# Editing a nanobody against streptothricin hydrolase

The target is streptothricin hydrolase.

Target sequence: MTETAIEIAPDSALIVIDVQKGFDDASFWGPRNNPAAEENIAALMDAWRESGRPVVLVQHASLRTGSVLAPDRPGYALKDFVEERRHDAPLITKTVNSAFYGTPDLAAWLTARGIGQLVVVGIQTNMCVETTARMAGNLGYDVLVPLDATHTFDLAGPAGLSLTADELATATAVNLQGGGFARVVTTAGLLSAAGTAVGA

Starting nanobody, numbered sequentially along the chain: QVQLQESGGGLVQAGGSLRLSCAASGSISSNAVMGWYRQAPGKEREFVAAITRIGIAQYADSVKGRFTISRDNAKNTVYLQMNSLKPEDTAVYYCAVIYLGSNAKFYWGQGTQVTVSS

Predicted complex (target, then binder):
Amino acid sequence: MTETAIEIAPDSALIVIDVQKGFDDASFWGPRNNPAAEENIAALMDAWRESGRPVVLVQHASLRTGSVLAPDRPGYALKDFVEERRHDAPLITKTVNSAFYGTPDLAAWLTARGIGQLVVVGIQTNMCVETTARMAGNLGYDVLVPLDATHTFDLAGPAGLSLTADELATATAVNLQGGGFARVVTTAGLLSAAGTAVGA
Amino acid sequence: QVQLQESGGGLVQAGGSLRLSCAASGSISSNAVMGWYRQAPGKEREFVAAITRIGIAQYADSVKGRFTISRDNAKNTVYLQMNSLKPEDTAVYYCAVIYLGSNAKFYWGQGTQVTVSS
Repeated sequence: MTETAIEIAPDSALIVIDVQKGFDDASFWGPRNNPAAEENIAALMDAWRESGRPVVLVQHASLRTGSVLAPDRPGYALKDFVEERRHDAPLITKTVNSAFYGTPDLAAWLTARGIGQLVVVGIQTNMCVETTARMAGNLGYDVLVPLDATHTFDLAGPAGLSLTADELATATAVNLQGGGFARVVTTAGLLSAAGTAVGA
Repeated sequence: QVQLQESGGGLVQAGGSLRLSCAASGSISSNAVMGWYRQAPGKEREFVAAITRIGIAQYADSVKGRFTISRDNAKNTVYLQMNSLKPEDTAVYYCAVIYLGSNAKFYWGQGTQVTVSS
């Protein structure tokens, strides 16, 4: 059906958002979606490394009292599979949802390398991933979001309303692509394109 | 290491204002987050406000709109302007410097008492 091939720039950056141990605490977060998210993120990290493309890690320090992502809690640590794949990837730390407000300055790092395409993955689909992807779109980057390399949790809203993690992911897809900020893709599509994007 | 000296605490009536200051001595990394935490008797230390070197501020929900954090990078000093104070704001307020990285490090001041009478 969709016949448009994904084109991945030789210097496309993979932005790995907040893949941290604290997101495994189900008593804190409640139900999650997409049990394949970590496997897909790992595969993308491996493909980016194998093709010589840059990877950027992002780590969120929650300042909320009692948060499992508080910087003095074990949940602040990046998940082991991400740490094992870090190599020379820079680490952006942040206290707000957008990685562009982290340290060191992500936009400056990208500009210094002439990078114009971003692939944004990680946790949570509708929070730090969506905020960073939307801001990247506003900043003029070509943004790809493989939502199957993200996950989130059910979320309660005002007046007793709630959405499931899958409903939130659907809303993120509609907002990002329907709003013109990013293209929603799949991990499989990216892996295929990264494998065939041999320069020659 | 980093030593932190708070000032500005005291007794104030509900609805009043106080301004806390915290000066850090020694070298502070440009990536340090500076902030304020508080601890009421019998409770855990809780986040109040923090600010990055580039001025990104965050607040606990209980203080939004009433408290304003600022920092002077040249003086390595963080300030907390506390307006519209309530009895539930009564606590020991601790200055913090937080070095974020894959493993975060916290440095704490001695604390300053803020007491809000009704």

All structures and binding outcomes here come from computation, and none has been measured.

1. What does histidine in place of Tyr59, in the binder's CDR2, do? Result: predicted affinity is essentially unchanged, and the starting design remains the current lead. Neither ring makes a lasting contact with the target, so there is probably little here to gain or lose.

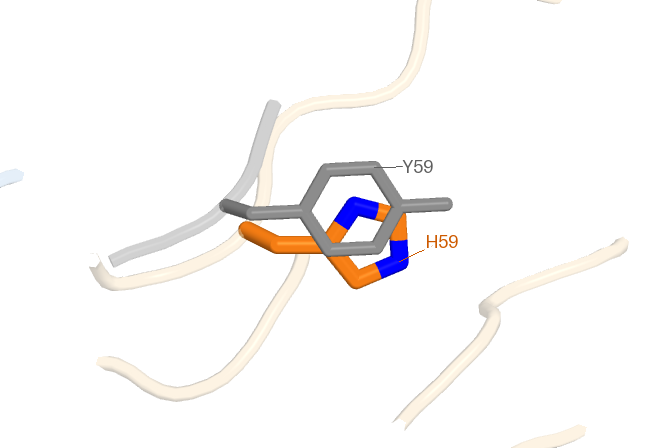
Histidine in place of Tyr59, with the old side chain gray and the new one orange; target residues, blue in these close-ups, are too distant to appear. Only one of the repeated predictions is pictured each time, with dashes for its possible hydrogen bonds; only those that persist from model to model count as bonds in the text.

2. How does lysine in place of Phe106, in CDR3, fare? Result: the mutant is a far poorer predicted binder. Phe106 rests against the target's loop residues Pro71 and Asp72, whereas the lysine mutant cannot be placed reliably on the target. A positive charge might seem a natural partner for aspartate, but nonpolar contact with this loop appears to matter more.

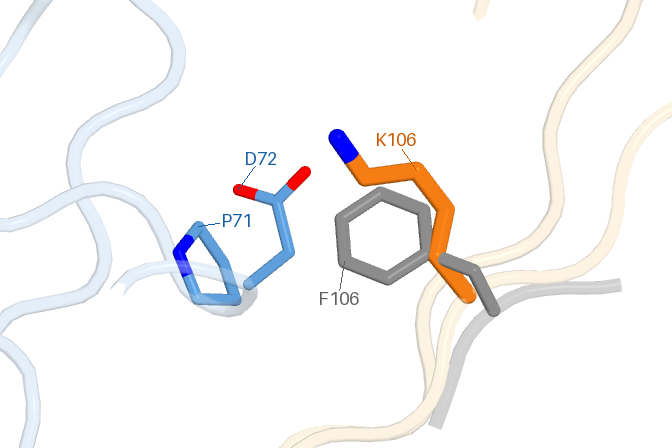
Lysine in place of Phe106, beside target Pro71 and Asp72.

3. What happens with tyrosine in place of Ser102, also in CDR3? Result: predicted affinity rises, and this mutant becomes the current lead. Serine offers only a hydrogen bond from its backbone to the target's Gln59. Tyrosine keeps that bond and lays its ring against target Leu78, Arg86 and Leu91. Leucines and the hydrocarbon stem of arginine suit an aromatic ring, so covering this patch probably explains the gain.

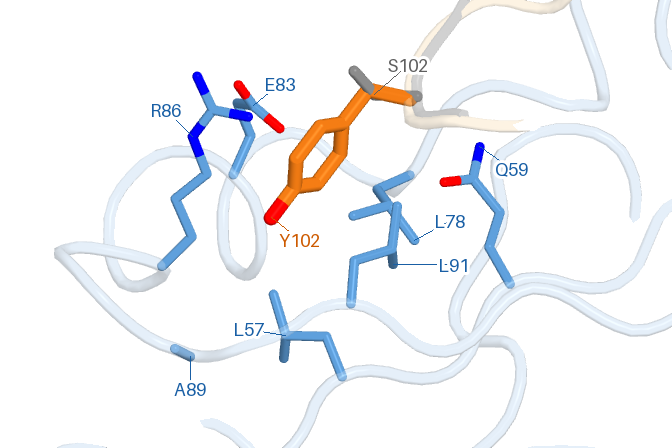
Tyrosine in place of Ser102, with target residues including Gln59, Leu78, Arg86 and Leu91.

4. What about glutamate in place of Ile54 in CDR2, together with phenylalanine in place of Gly101 in CDR3? Result: the mutant ranks far worse than the current lead. Position 54 trades nonpolar contact with the target's Tyr101 for a hydrogen bond to its Thr103. The new phenylalanine keeps glycine's backbone bond to target Tyr76, but its ring finds no partner. Binder Tyr102 gains a hydrogen bond to target Arg86, and binder Ala104 meets Tyr76. Burying a charge or crowding CDR3 could outweigh these additions, and the pair does not reveal which.

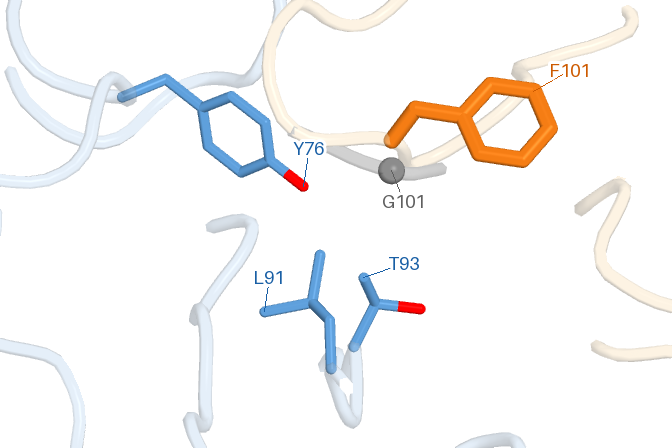
Phenylalanine in place of Gly101, near target Tyr76, Leu91 and Thr93.

5. Does aspartate in place of Asn31, in CDR1, make a difference? Result: the mutant ranks about level with the current lead, which stays. These similarly shaped side chains both only graze the target's Thr103, suggesting a peripheral spot that tolerates a charge. Binder Ile54 also slips away from target Tyr101, at no evident cost.

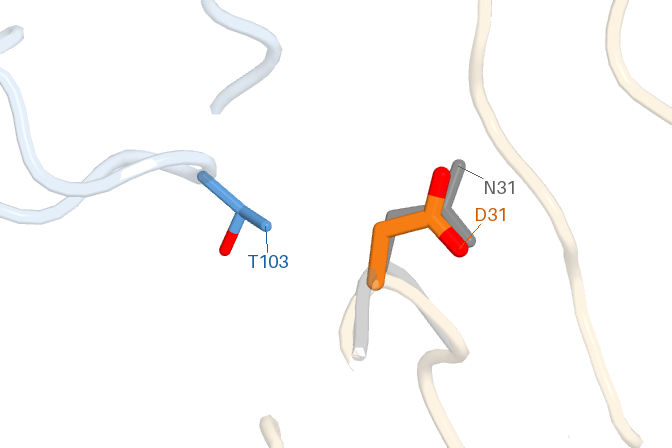
Aspartate in place of Asn31, near target Thr103.

6. What comes of phenylalanine in place of the binder's Tyr102? Result: predicted affinity holds steady, and tyrosine stays. Phenylalanine, which is tyrosine without its hydroxyl, retains the backbone bond to target Gln59 and the contacts with Leu78, Arg86 and Leu91. The ring therefore seems to be the useful part.

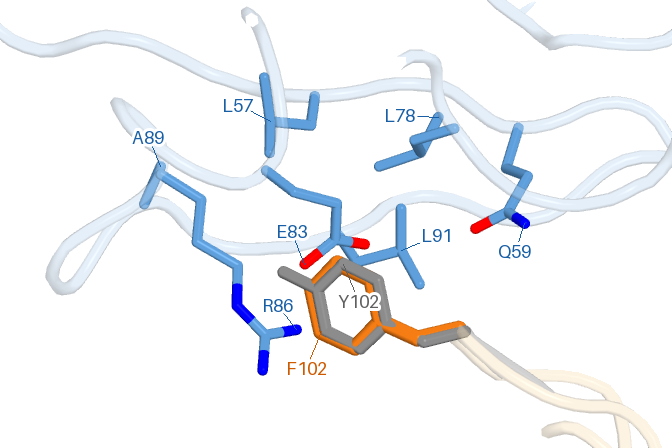
Phenylalanine in place of Tyr102, with target residues including Gln59, Leu78, Arg86 and Leu91.

7. How does the design respond to glutamate in place of Ala104, in CDR3? Result: it is predicted to bind much more weakly. Alanine's methyl group sits against the target's Pro71, and with glutamate no dependable complex emerges. A longer, charged side chain may not fit against the proline, and the neighboring Asp72 could repel it.

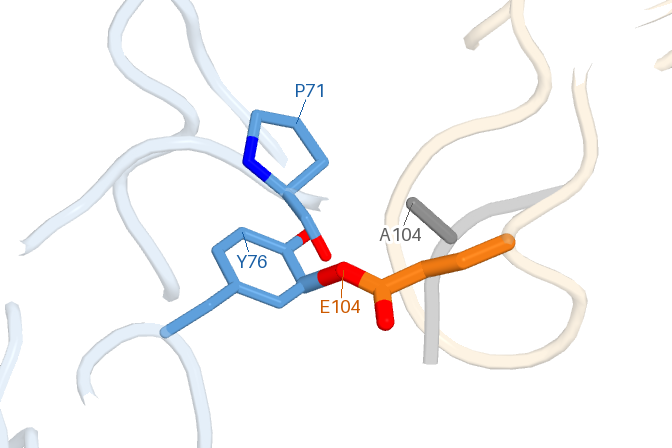
Glutamate in place of Ala104, beside target Pro71 and Tyr76.

8. What follows from serine in place of Leu100 plus tyrosine in place of Ala104, both in CDR3? Result: predicted affinity falls sharply. In the current lead, Leu100 nestles against target Ala61, Pro71 and Thr93, with binder Ala104 also on Pro71. The mutant's position on the target is uncertain. Serine removes nonpolar bulk at one site while tyrosine adds bulk at the other, and either could be responsible.

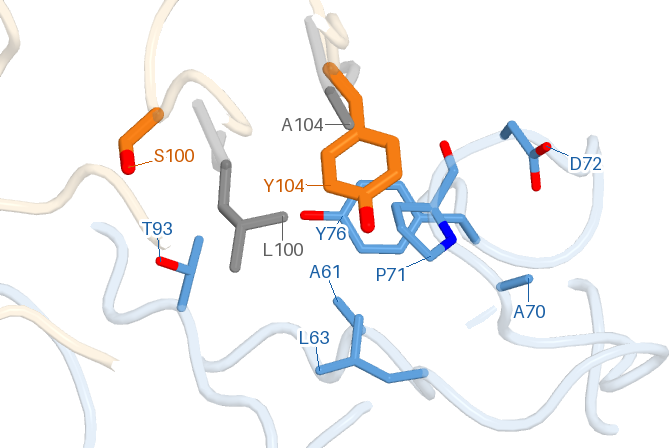
Serine in place of Leu100 and tyrosine in place of Ala104, laid onto the earlier design's pose near target residues including Ala61, Pro71 and Thr93.

9. What is the effect of serine in place of Arg53 in CDR2, along with isoleucine in place of Phe106 in CDR3? Result: the mutant is a better predicted binder and takes over as the current lead, carrying both edits forward. Position 53 has no stable target contact before or after. Isoleucine stays against target Asp72 but gives up Pro71, which binder Ile98 now touches, while the framework's Glu46 meets target Thr65. Unlike lysine, isoleucine keeps position 106 nonpolar. The binder may settle more comfortably against these loops, but neither edit can be credited alone.

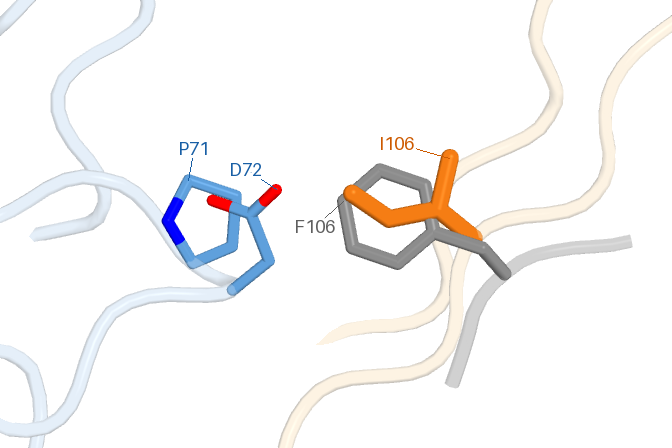
Isoleucine in place of Phe106, beside target Pro71 and Asp72.

10. How do tryptophan in place of Tyr102 and tyrosine in place of Ala104 work together in CDR3? Result: the mutant ranks far worse. Tryptophan covers target Leu78, Arg86 and Leu91 and reaches Glu83, but the backbone bond to Gln59 disappears. Tyr104 extends from target Pro71 to Asp72, and binder Leu100 regains Pro71. Meanwhile, binder Ile98 loses Pro71 and Ile106 loses Asp72, which suggests that the added bulk displaces neighbors from that loop.

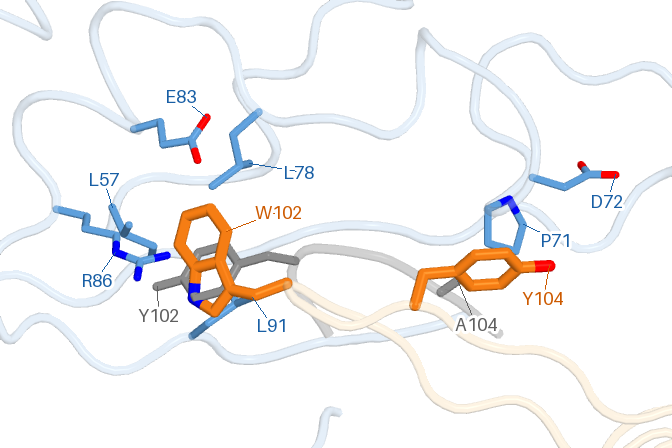
Tryptophan in place of Tyr102 and tyrosine in place of Ala104, with target residues including Pro71, Asp72, Leu78, Arg86 and Leu91.

11. What happens with arginine in place of Leu100 and aspartate in place of Tyr102? Result: this is a much poorer predicted binder. In the current lead, Leu100 contacts target Ala61 and Thr93, and Tyr102 covers Leu78, Arg86 and Leu91. The mutant yields no trustworthy binding arrangement. Both edits put charge on largely nonpolar surfaces, where shedding water is probably costly even with Arg86 near the aspartate. Their shares of the loss cannot be separated.

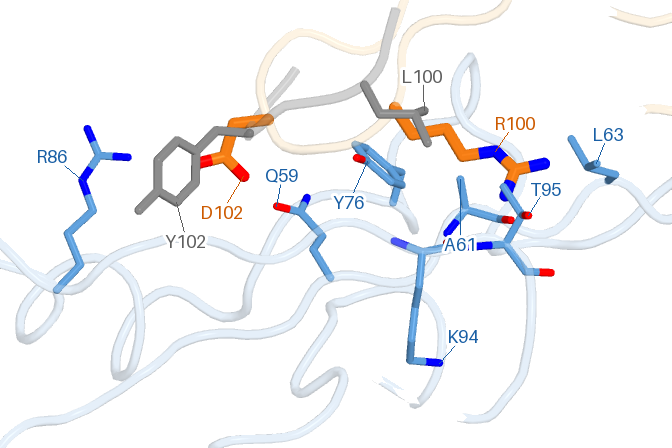
Arginine in place of Leu100 and aspartate in place of Tyr102, laid onto the earlier design's pose near target residues including Gln59, Ala61 and Arg86.

12. How does phenylalanine in place of Tyr102 fare now that the binder has Ser53 and Ile106? Result: predicted affinity barely moves, and the current lead is kept. The backbone bond to target Gln59 persists, and the ring touches Leu57 as well as Leu78, Arg86 and Leu91. Once again the hydroxyl looks dispensable.

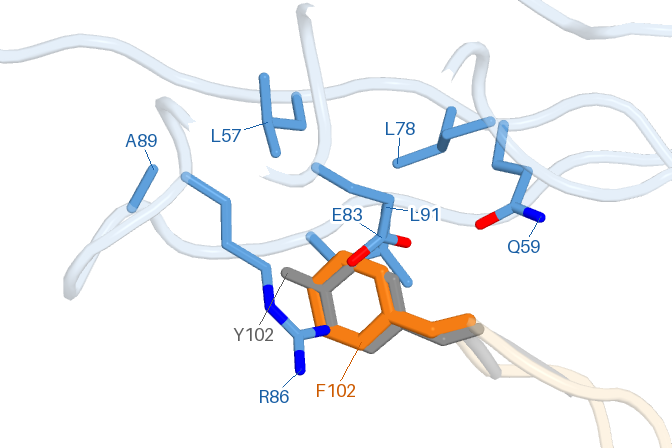
Phenylalanine in place of Tyr102, with target residues including Leu57, Gln59, Leu78, Arg86 and Leu91.

13. And tryptophan in place of Tyr102, on its own? Result: it ranks about the same, so tyrosine remains. The larger ring adds target Leu57 and Glu83 to tyrosine's partners but gives up the backbone bond to Gln59. Binder Leu100 picks up target Pro71 and Tyr76, and Ala104 also meets Tyr76. Since tryptophan alone is tolerated, the loss in mutant 10 points to Tyr104, either by itself or in combination with tryptophan.

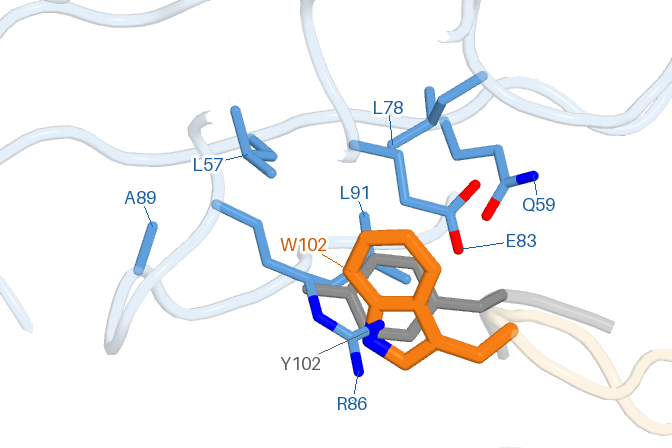
Tryptophan in place of Tyr102, with target residues including Leu57, Leu78, Glu83, Arg86 and Leu91.

14. What does asparagine in place of Tyr102 do? Result: the mutant is predicted to bind more weakly. Asparagine retains the backbone bond to target Gln59 and adds a hydrogen bond to Glu83, but abandons Leu78, Arg86 and Leu91. Elsewhere, binder Leu100 and Ala104 gain contacts, while Asn31 and Glu46 lose theirs. As with the original serine, a small polar side chain seems a poor substitute for a ring covering this patch.

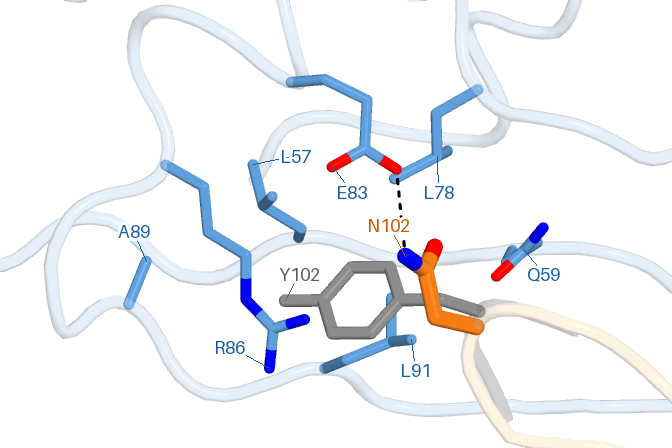
Asparagine in place of Tyr102, with target residues including Gln59, Leu78, Glu83, Arg86 and Leu91.

15. What about tyrosine in place of the binder's Gly101? Result: predicted affinity falls. The backbone still bonds to target Tyr76, but the ring, like phenylalanine earlier, adds no contact. Binder Ala104 gains Tyr76, while Glu46 leaves target Thr65. These shifts do not clearly explain the loss. Glycine may permit a backbone shape or close approach that a ring hinders.

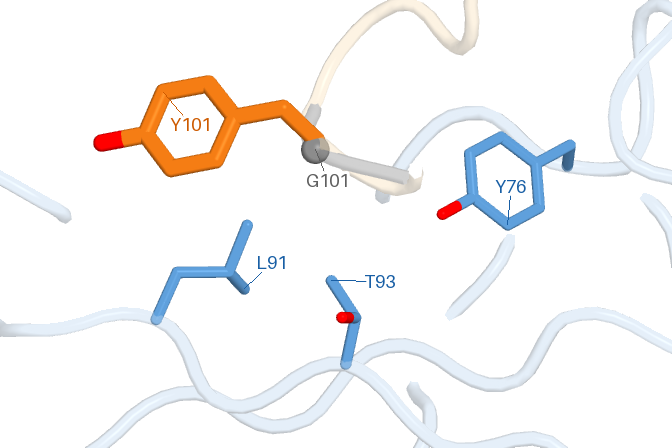
Tyrosine in place of Gly101, near target Tyr76, Leu91 and Thr93.

16. How does histidine in place of Asn31, paired with phenylalanine in place of Leu100, turn out? Result: the mutant ranks far worse. In the current lead, Asn31 touches target Thr103 and Leu100 lies against Ala61 and Thr93. With both replaced, the binder cannot be positioned with any certainty. A rigid ring may fit poorly where branched leucine sits, though histidine could also contribute.

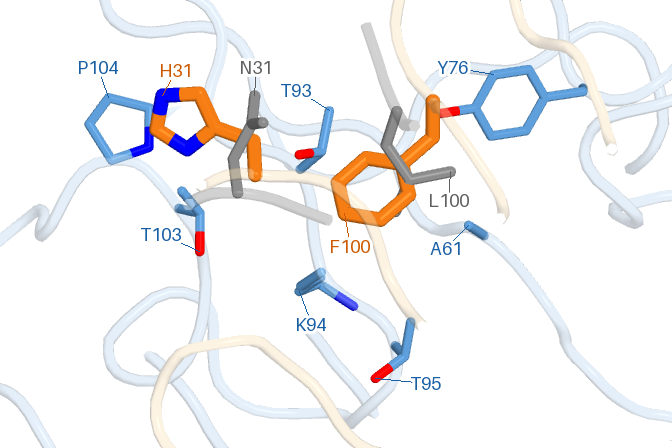
Histidine in place of Asn31 and phenylalanine in place of Leu100, with target residues including Ala61, Thr93 and Thr103.

17. What comes of arginine in place of Ser29 and aspartate in place of Asn31, both in CDR1? Result: the mutant is predicted to bind more tightly and becomes the current lead, with both edits retained. Position 29 makes no consistent target contact either way, and Asp31 only brushes target Thr103, where Asn31 rested. Further off, binder Tyr37 bonds to the backbone of target Leu63, the backbone of binder Arg45 bonds to Thr65, and Leu100 regains Pro71. Binder Glu46 and Phe47 release Thr65, and Tyr102 loses its backbone bond to Gln59. The edited residues' own contacts do not explain the gain. Asp31 alone was neutral in an earlier design, but Arg29 is never tested separately.

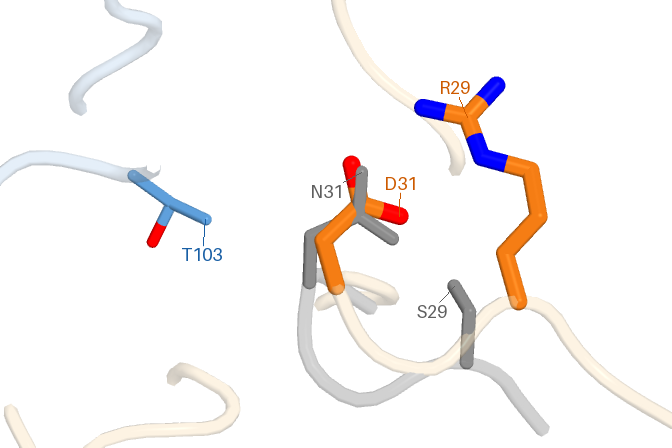
Arginine in place of Ser29 and aspartate in place of Asn31, with target Thr103.

18. What does histidine in place of Leu100 do? Result: predicted affinity falls steeply. Histidine hydrogen-bonds to target Thr93 and touches Thr95, but loses leucine's contacts with Ala61 and Pro71. Binder Asp31, Val33 and Ile98 gain contacts, yet Gln58 loses a hydrogen bond to target Thr95, and Tyr102 comes away from Leu78 and Arg86. This single edit suggests that leucine's nonpolar shape both fits its own site and helps seat the surrounding interface.

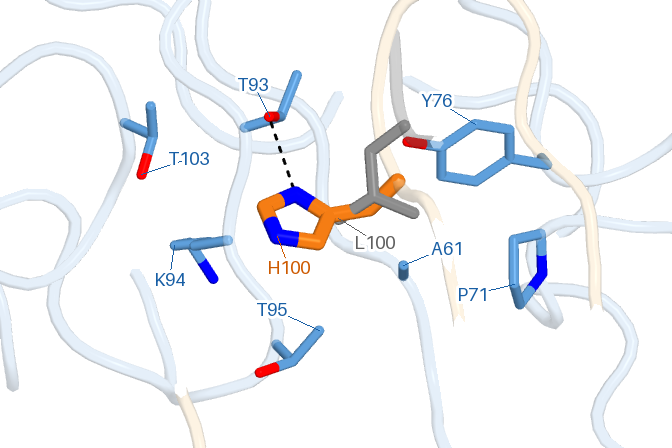
Histidine in place of Leu100, with target residues including Ala61, Pro71, Thr93 and Thr95.

The best design overall is mutant 17. It carries arginine in place of Ser29, aspartate in place of Asn31, serine in place of Arg53, tyrosine in place of Ser102 and isoleucine in place of Phe106. It ranks far better than the start, and its interface is predicted with confidence.

Final sequence: QVQLQESGGGLVQAGGSLRLSCAASGSIRSDAVMGWYRQAPGKEREFVAAITSIGIAQYADSVKGRFTISRDNAKNTVYLQMNSLKPEDTAVYYCAVIYLGYNAKIYWGQGTQVTVSS

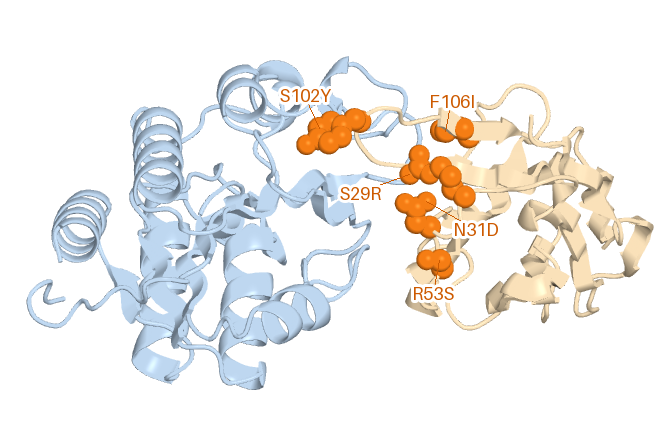
The whole final complex, with the target pale blue, the binder pale orange and the side chains that differ from the start shown as orange spheres.

What does this target want from a binder? The predictions favor a closely fitted, mostly nonpolar CDR3. They prefer leucine at 100, against target Ala61, Pro71 and Thr93, and glycine at 101, with its backbone bonded to target Tyr76. Position 102 calls for an aromatic ring over target Leu78, Arg86 and Leu91. Tyrosine, phenylalanine and tryptophan perform similarly there, although the final tyrosine also hydrogen-bonds to Arg86. A small alanine at 104 and a nonpolar residue at 106 join binder Ile98 around target Pro71.

Outside CDR3, binder Ile56 rests on target Val96 and Tyr101, Gln58 bonds to target Thr95, and the framework's Tyr37, Arg45 and Phe47 engage the loop bearing Leu63 and Thr65. These binder positions are never edited, so their preferences remain untested.

The predictions argue against replacing Leu100, putting rings at 101, using small polar residues at 102, adding bulk or negative charge at 104, and placing lysine at 106, though some of that evidence comes from paired edits. Above all, they favor keeping nonpolar contacts over trading them for a new hydrogen bond.